# Substitutions in a minibinder against an ArsR family regulator

The target is a bacterial DNA-binding transcriptional regulator of the ArsR family.

Target sequence: MDDALRAVADPTRRAIMELVRDGERSAGELARNFPGISRPAVSQHLRVLADAGLVDVRRDGNRRLYALRPEGLDDAAGFIERMWSAQLRRLKEAVENE

Starting binder: FSLDLKSASPKELKEKILLIIEAAEGGGPFEAFDGLKQVLAELPPDDPIAEFLSDAIEIGEAFLALLAIIYGEDFEEEEEEDQ

The predicted pose of the binder on its target:
């Protein structure tokens, strides 16, 4: 399964992406927006987003700053659009073979 | 789409799926997504087509969510109307 699809499916990760859309944030700054989620859990969400190519990470002294990666967002949108088209074709074929 | 789906037979639901896909080929993926969800809600859960619909809906949700992040400003304001 593609990493981008899984990364975008989670509502917390979508909220994180919205928070960093307009600027860089540290994991600590992001965690303040999710008081019901532990700091390590927020860091894990960020790792999933970075592994999927949706955020960049930059070191700033002893902390990491996360920002949306515009090229990664475009790539993910194109990939998921192709998955959507392929799944519609599979669905059509499944219905027609009934 | 949804007007006749409440009592539609499985055959009628599948014919509706084909119409929805044809419309999506015309460049209306947003409408196709909503129509497929309505069909899934009426389809027997053990129908083999249900898995294909579920997969399509999951992919469509991810797609729409990503577009919302990329474009950001549109959804709530349009939903609340223009005024």
């Amino acid at each position: 399964m593609d990493d981008a699809l899984r990364a975008v499916a989670d509502p917390t990760r979508r909220a994180i992406m919205e928070l960093v859309r307009d600027g860089e944030r540290s994991a600590g700054e992001l965690a303040r927006n999710f008081p019901g989620i532990s700091r390590p859990a927020v860091s894990q969400h960020l790792r999933v987003l970075a592994d999927a190519g949706l955020v960049d990470v930059r070191r700033d002294g002893n902390r990491r700053l996360y920002a949306l990666r515009p090229e990664g967002l475009d790539d993910a949108a194109g990939f998921i659009e192709r998955m959507w088209s392929a799944q519609l074709r599979r669905l059509k074929e499944a219905v027609e073979n009934e | 789409f949804s007007l006749d789906l409440k009592s539609a037979s499985p055959k009628e639901l599948k014919e509706k799926i084909l119409l929805i896909i044809e419309a999506a080929e015309g460049g209306g993926p947003f409408e196709a997504f909503d129509g497929l969800k309505q069909v899934l809600a009426e389809l027997p859960p053990d129908d083999p087509i249900a898995e294909f619909l579920s997969d399509a809906i999951e992919i469509g949700e991810a797609f729409l969510a990503l577009l919302a992040i990329i474009y950001g400003e549109d959804f709530e304001e349009e939903e609340e109307e223009d005024q």

All structures here are computed, and every verdict on binding is a prediction drawn from a modeled interface, not a measurement.

## I21L, P29K, F52M and A68Y

In the binder, I21 rests against the target's L91 and K92, P29 grazes W84, and A68 has no steady partner. F52 lies against the target's R90, L91 and A94, with a backbone hydrogen bond to Q87. Would these four substitutions weaken binding?

No, the prediction is a better binder, and it becomes the working design. L21 adds the target's L88, K29 settles against W84, Y68 reaches E18, and M52 keeps the old contacts. Broader coverage probably helps, though no single substitution can take the credit.

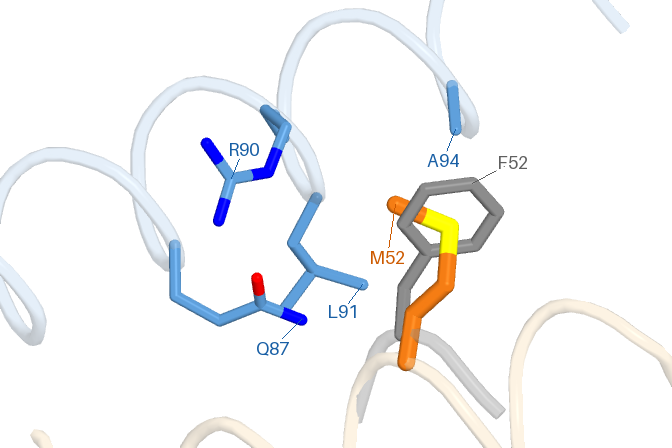
F52M beside the target's Q87, R90, L91 and A94, with the old side chain gray, the new one orange and target residues blue. Only one of the repeated predictions is pictured each time, with dashes for its possible hydrogen bonds; a bond that most other predictions lack is treated as absent in the text.

## I59H, A62K and L66M

All three sit on the binder's third helix. I59 meets the target's M83, W84 and Q87, A62 brushes L5, V8 and I80, and L66 touches V8, A76 and A77. Where does this candidate land relative to the working design?

Far below it in predicted binding, with no reliable docked arrangement. This part of the target is mostly hydrophobic, so burying histidine or charged lysine there is plausibly costly.

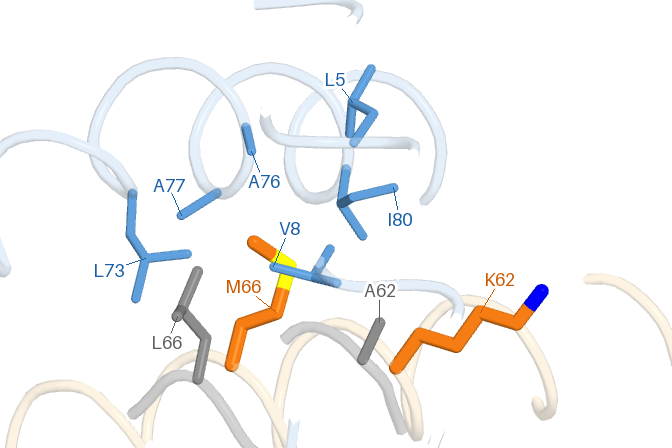
L66M and A62K near the target's L5, V8, L73, A76, A77 and I80.

## I49L and I69V

The binder's I49 touches the target's A94, V95 and E98. At the other end of the third helix, I69 contacts M17 and has a backbone hydrogen bond to R21. What is the expected outcome?

Probably diminished binding, so neither is kept. V69 retains its partners and adds the target's L68, while L49 holds only V95. That points tentatively to a poorer fit at position 49.

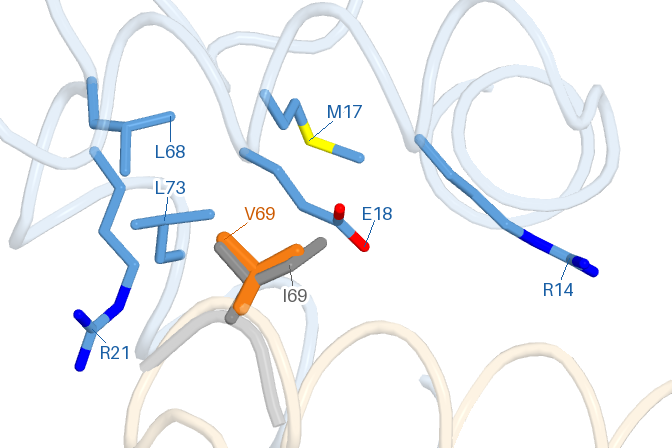
I69V among the target's R14, M17, E18, R21, L68 and L73.

## I49V and M52E

The binder's I49 again starts against the target's A94, V95 and E98, with M52 along R90, L91 and A94. Suppose they become valine and glutamate. Would binding suffer?

No, it is predicted to be about as good, and the working design stands. V49 keeps the target's A94 and V95. E52 forms a salt bridge with R90 and an extra hydrogen bond to Q87, gains that may be offset by the cost of stripping water from a charge.

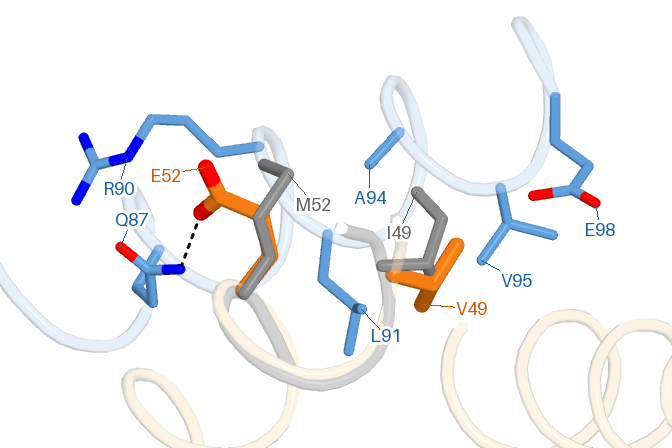
M52E and I49V beside the target's Q87, R90, L91, A94, V95 and E98.

## E25M, M52T, A65V and Y68F

The binder's E25 forms a salt bridge with the target's K92, and M52 spans Q87 to A94. A65 touches the target's R14, and Y68 touches E18. How does this candidate compare with the working design?

Its predicted binding is far weaker. V65 and F68 keep their partners, but M25 loses the salt bridge and short T52 gives up the target's Q87 and A94. Threonine and valine also favor helices less than the residues they replace, which may add to the damage.

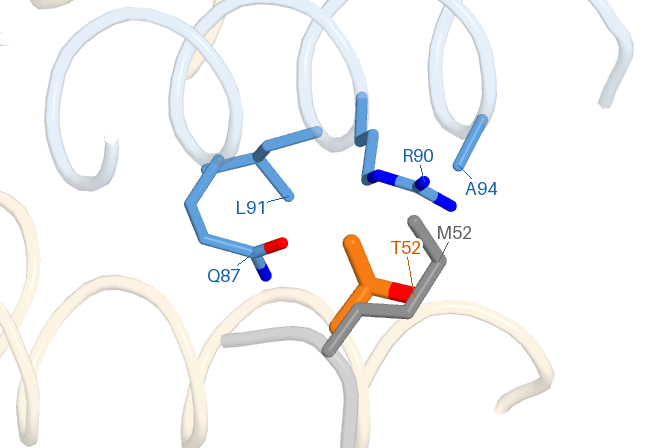
M52T beside the target's Q87, R90, L91 and A94.

## K29F, P45K, A56S and Y68K

The binder's K29 leans on the target's W84, A56 touches Q87 and has a backbone hydrogen bond with W84, and Y68 meets E18. P45 sits in a loop with no lasting target contact. What should we expect?

Probably unchanged binding, and nothing is carried forward. F29 still meets the target's W84, S56 hydrogen-bonds to Q87 instead of W84, K68 only skims R21, and K45 finds no partner. The tyrosine's contact with E18 appears dispensable.

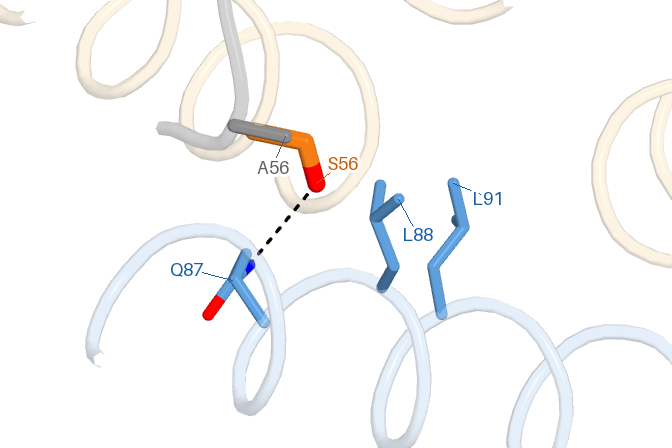
A56S near the target's Q87, L88 and L91.

## A56S and I70R

The binder's A56 sits by the target's W84 and Q87, while I70 rests on L73. Would serine and arginine make a poorer binder?

No, the model puts it about level, and the working design stays. S56 keeps the backbone hydrogen bond with the target's W84. R70 holds L73 and adds a salt bridge to D74, a sensible pairing that brings no clear gain here.

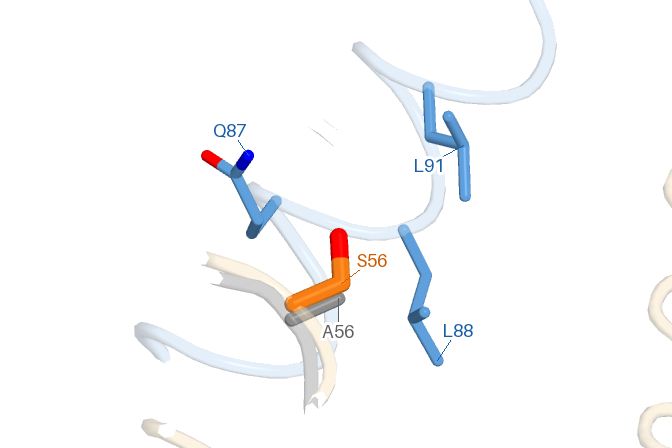
A56S with the target's Q87, L88 and L91.

## I17M, A62I, I69Q and G72Y

The binder's I17 contacts the target's L91 and V95, and I69 engages M17 and R21. A62 lightly touches L5, V8 and I80, and G72, in a loop, grazes R21. Where does this candidate land?

Far below the working design, by prediction. M17 of the binder keeps its partners, I62 presses into the target's L5, V8, A9 and I80, and Y72 reaches R21. Yet Q69 trades the target's M17 and R21 for E18. Losing that hydrophobic contact, or crowding position 62, may outweigh the additions.

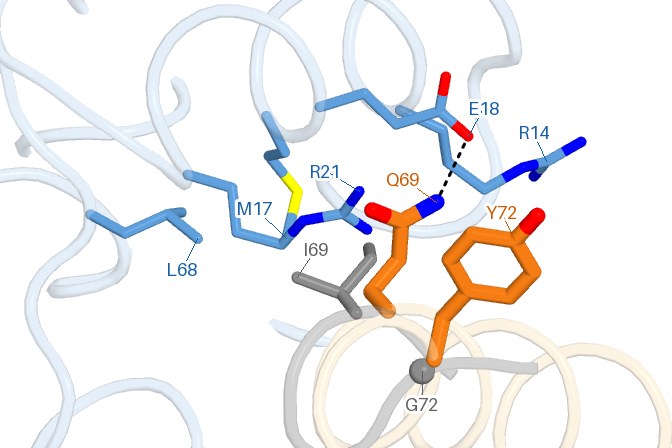
I69Q and G72Y near the target's R14, M17, E18, R21 and L68.

## K14R and M52E

On the binder's first helix, K14 forms a salt bridge with the target's E98, while M52 on the third lies along R90, L91 and A94. What is the likely effect?

Binding is expected to stay about the same, so neither is adopted. R14 keeps the bridge and touches the target's V95, and E52 again pairs with R90. Meanwhile the binder's L18 slips off K92 and E96, so gains and losses may cancel.

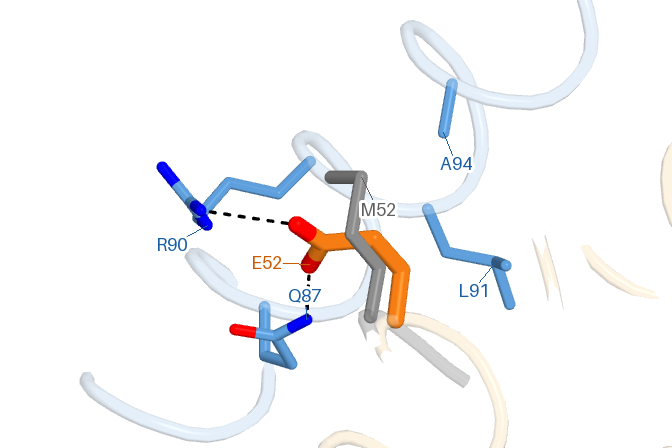
M52E alongside the target's Q87, R90, L91 and A94.

## K14R, D55K and I70R

The binder's K14 pairs with the target's E98, D55 only brushes Q87, and I70 touches L73. Suppose all three change together. Would binding weaken?

No, it is predicted to improve, and this becomes the working design. The binder's R14 engages the target's V95 and E98, K55 lies against Q87, and R70 bridges to D74 while holding L73. Both arginines appeared earlier in neutral candidates, so the gain could come from K55 or from the combination. Extra positive charge may suit the target's acidic residues.

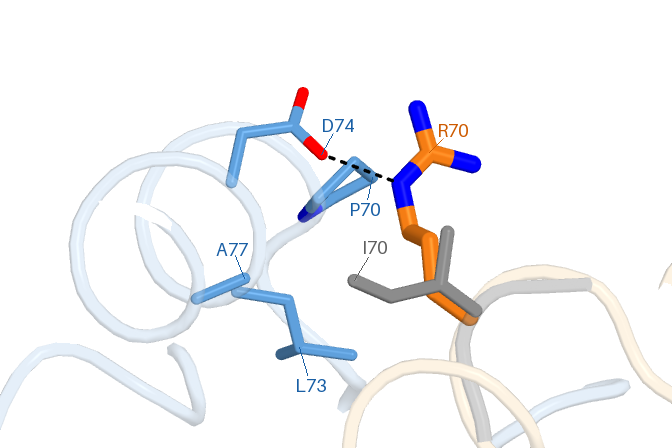
I70R beside the target's P70, L73, D74 and A77.

## F33Y and I69V

F33, on the binder's second helix, touches the target's W84. I69 now contacts R14, M17, L68 and L73, with its backbone hydrogen bond to R21. Where does this candidate fall?

On par with the working design in predicted binding, and it is not kept. Y33 still meets the target's W84, and V69 retains M17, L68 and L73 while losing R14 and R21. Valine seems adequate here, which strengthens the suspicion against I49L earlier.

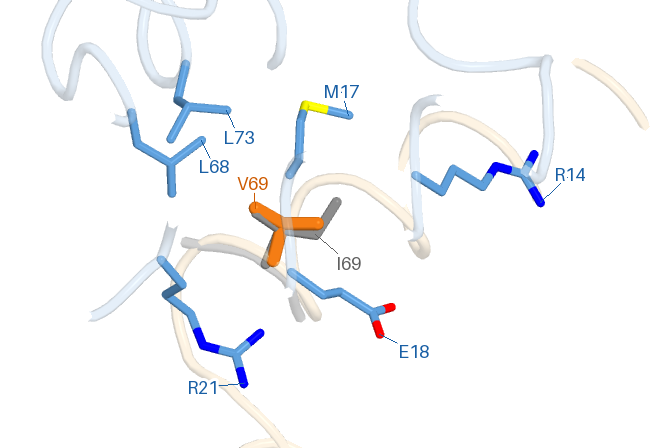
I69V with the target's R14, M17, E18, R21, L68 and L73.

## L18R, F63G and R70E

The binder's L18 touches the target's K92, V95 and E96, F63 covers A77, E81 and W84, and R70 pairs with D74. What outcome is expected?

Probably much weaker binding. R18 loses the target's K92, G63 barely reaches I80, and E70 places a negative charge beside D74. Each could hurt, and glycine in particular both removes a large hydrophobic surface and tends to loosen a helix.

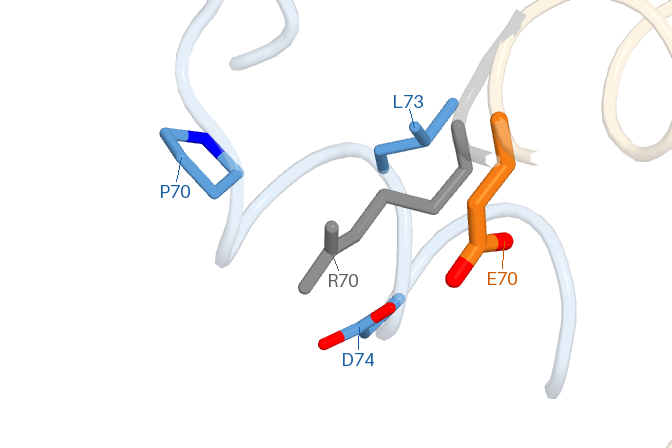
R70E beside the target's P70, L73 and D74.

## K29E, A62R and L66E

The binder's K29 now bridges to the target's E81 as well as touching W84. A62 meets I80, and L66 sits among V8, L73, A76 and A77. Would these substitutions give a poorer binder?

Yes, a far poorer one by prediction, and the model cannot settle on a placement. Charges at 62 and 66 would face a hydrophobic patch, and E29 would likely repel the target's E81.

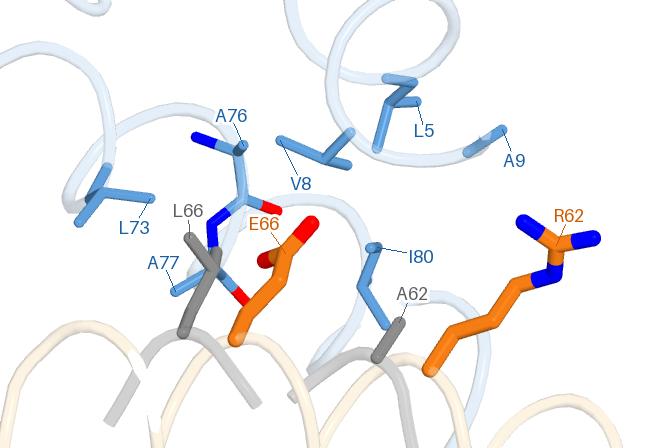
L66E and A62R near the target's L5, V8, A9, L73, A76, A77 and I80.

## L21I and G28L

The binder's L21 contacts the target's L88, L91 and K92, while G28 lies in a loop without a steady partner. How does the candidate compare with the working design?

It comes out ahead in predicted binding and takes over as the working design. I21, the original residue, touches the same partners, and L28 makes no lasting target contact. Elsewhere, the binder's E61 gains a salt bridge to the target's R14. The contacts at the substituted positions do not explain the improvement.

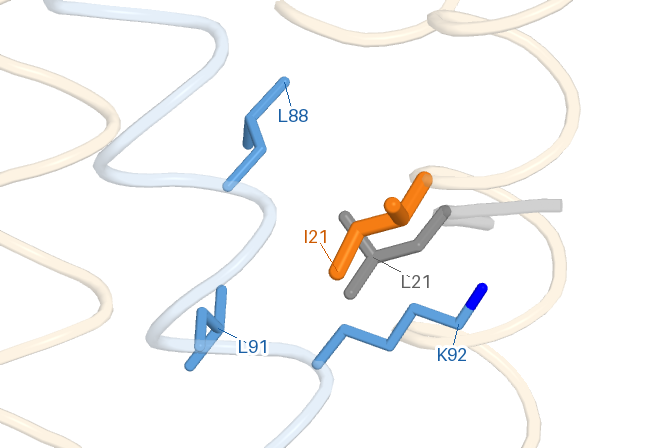
L21I beside the target's L88, L91 and K92.

## I17V, L36I and L53F

The binder's I17 and L53 both touch the target's L91, and L36 skims W84, L88 and L91. What do we expect from these hydrophobic swaps?

Probably a large drop in binding. V17 shifts to the target's V95, I36 meets W84 and L88, F53 stays on L91, and the binder's E61 loses its salt bridge. These positions come from all three binder helices, so changing their shapes may disturb how the bundle fits around L91.

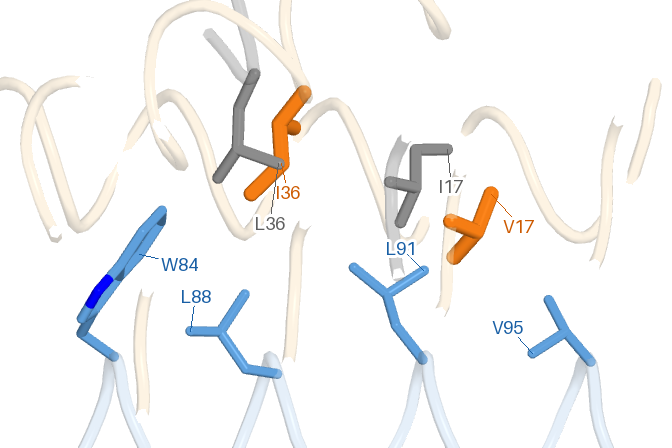
L36I and I17V near the target's W84, L88, L91 and V95.

## L18I, G60L, A65L and Y68E

The binder's L18 lies against the target's K92, V95 and E96, and A65 touches R14. G60 is only just in reach of W84, as Y68 is of E18 and R21. Would binding decline?

Yes, the candidate is predicted to be weaker and is dropped. I18 and L65 keep their partners, and E68 grazes the target's R21. L60 meets W84, but the binder's F33 and F63 lose that tryptophan and E61 loses its bridge. The added bulk may displace better contacts.

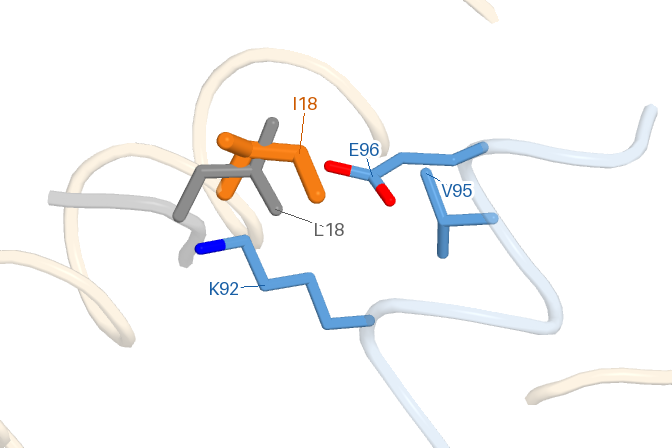
L18I beside the target's K92, V95 and E96.

## M52E, A62L and D82S

The binder's M52 spans the target's Q87, R90, L91 and A94, A62 touches V8, and D82 in the tail has no steady partner. Where does this candidate land?

Level with the working design in the prediction, so nothing changes. E52 hydrogen-bonds to the target's Q87 but lets go of R90 and A94, L62 extends to R14 and I80, and S82 stays free. Position 62 can apparently take a larger hydrophobic residue, at least as leucine.

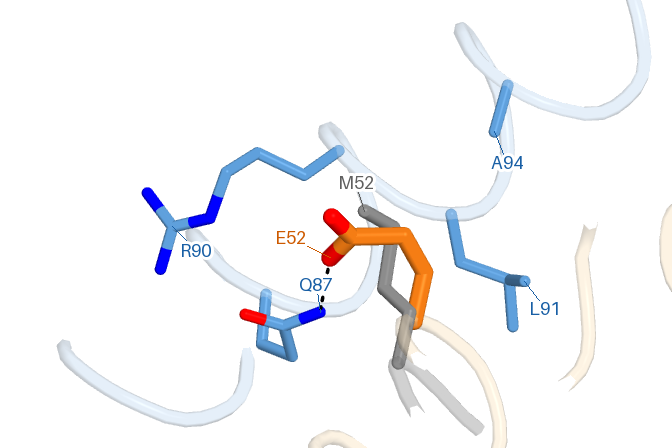
M52E near the target's Q87, R90, L91 and A94.

## A56S and F63L

The binder's A56 has a backbone hydrogen bond with the target's W84, and F63 covers A77, E81 and W84. What is the expected result?

Probably similar binding, and the pair is not adopted. S56 adds a hydrogen bond to the target's Q87, and L63 keeps the ring's partners while reaching I80. Hydrophobic bulk seems to matter more than aromaticity at 63.

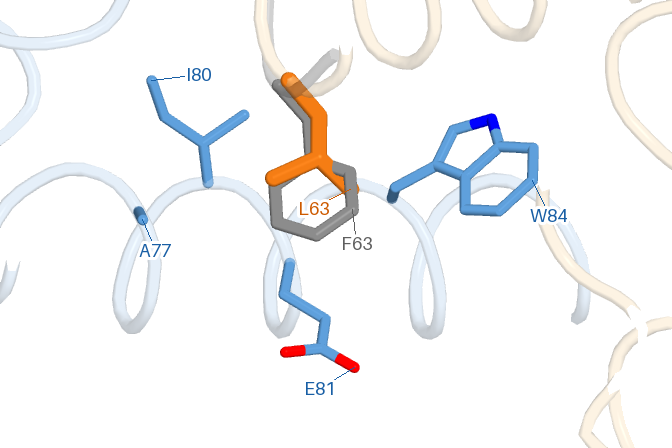
F63L among the target's A77, I80, E81 and W84.

## E25I, F33I, L66K and L67M

The binder's F33 rests on the target's W84, and L66 on V8, A76 and A77. E25 and L67 make only glancing contact with K92 and A77, respectively. Would these four substitutions weaken binding?

Yes, greatly, according to the model, which finds no dependable bound arrangement. A lysine forced into the hydrophobic site at 66 is a likely cause. Every candidate that replaces L66 loses its placement, though each carries other substitutions too.

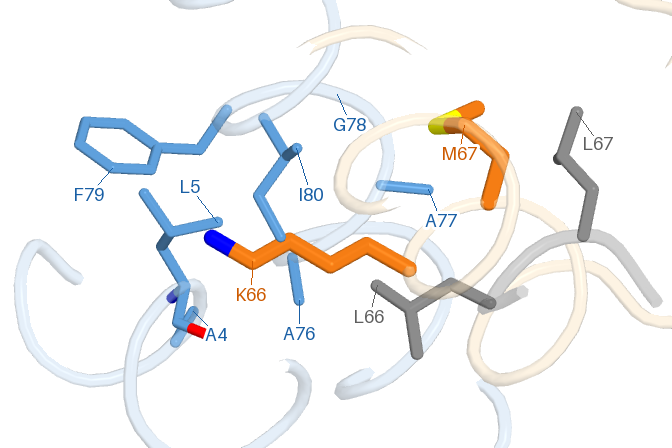
L66K and L67M, with the variant overlaid on the earlier design's pose, near the target's A4, L5, A76, A77, G78, F79 and I80.

## What this target wants from a binder

The best design is the working design left after L21I and G28L. It differs from the start by K14R, G28L, P29K, F52M, D55K, A68Y and I70R, and it is predicted to bind far better, with a confidently modeled interface.

Final binder: FSLDLKSASPKELREKILLIIEAAEGGLKFEAFDGLKQVLAELPPDDPIAEMLSKAIEIGEAFLALLYIRYGEDFEEEEEEDQ

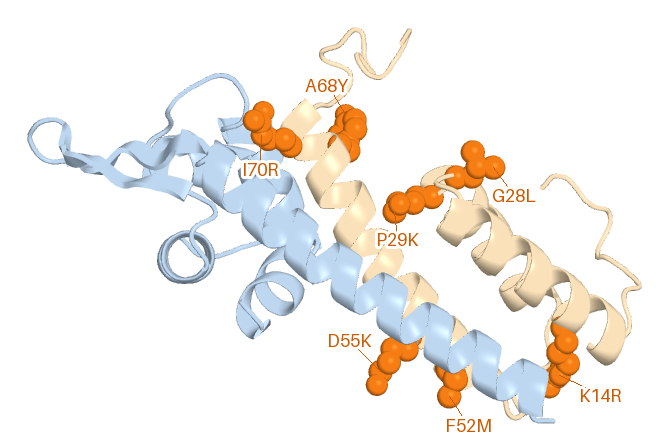
The final complex, with the target pale blue, the binder pale orange and side chains that differ from the start as orange spheres.

The predictions favor a continuous hydrophobic face. The binder's I17, L18, I21 and L53 cover the target's L88, L91 and V95 region, while F33, I59 and F63 surround W84. L66 and I69 extend that face toward the target's V8, M17, L73 and A77. Leucine appears acceptable at binder positions 62 and 63, and valine at 69. Position 52 seems to suit a longer side chain that reaches along the target's Q87 to L91, and 56 does well enough with alanine or serine.

Around the edge, the predictions favor complementary charges: the binder's R14, K29 and R70 face the target's E98, E81 and D74, and the binder's E61 faces the target's R14. An added salt bridge does not always bring a predicted gain.

They disfavor charges at binder positions 62 and 66, glycine at 63, acidic residues facing the target's D74 or E81, and reshaping several residues around L91 at once. Because every candidate combines substitutions, these preferences remain inferences.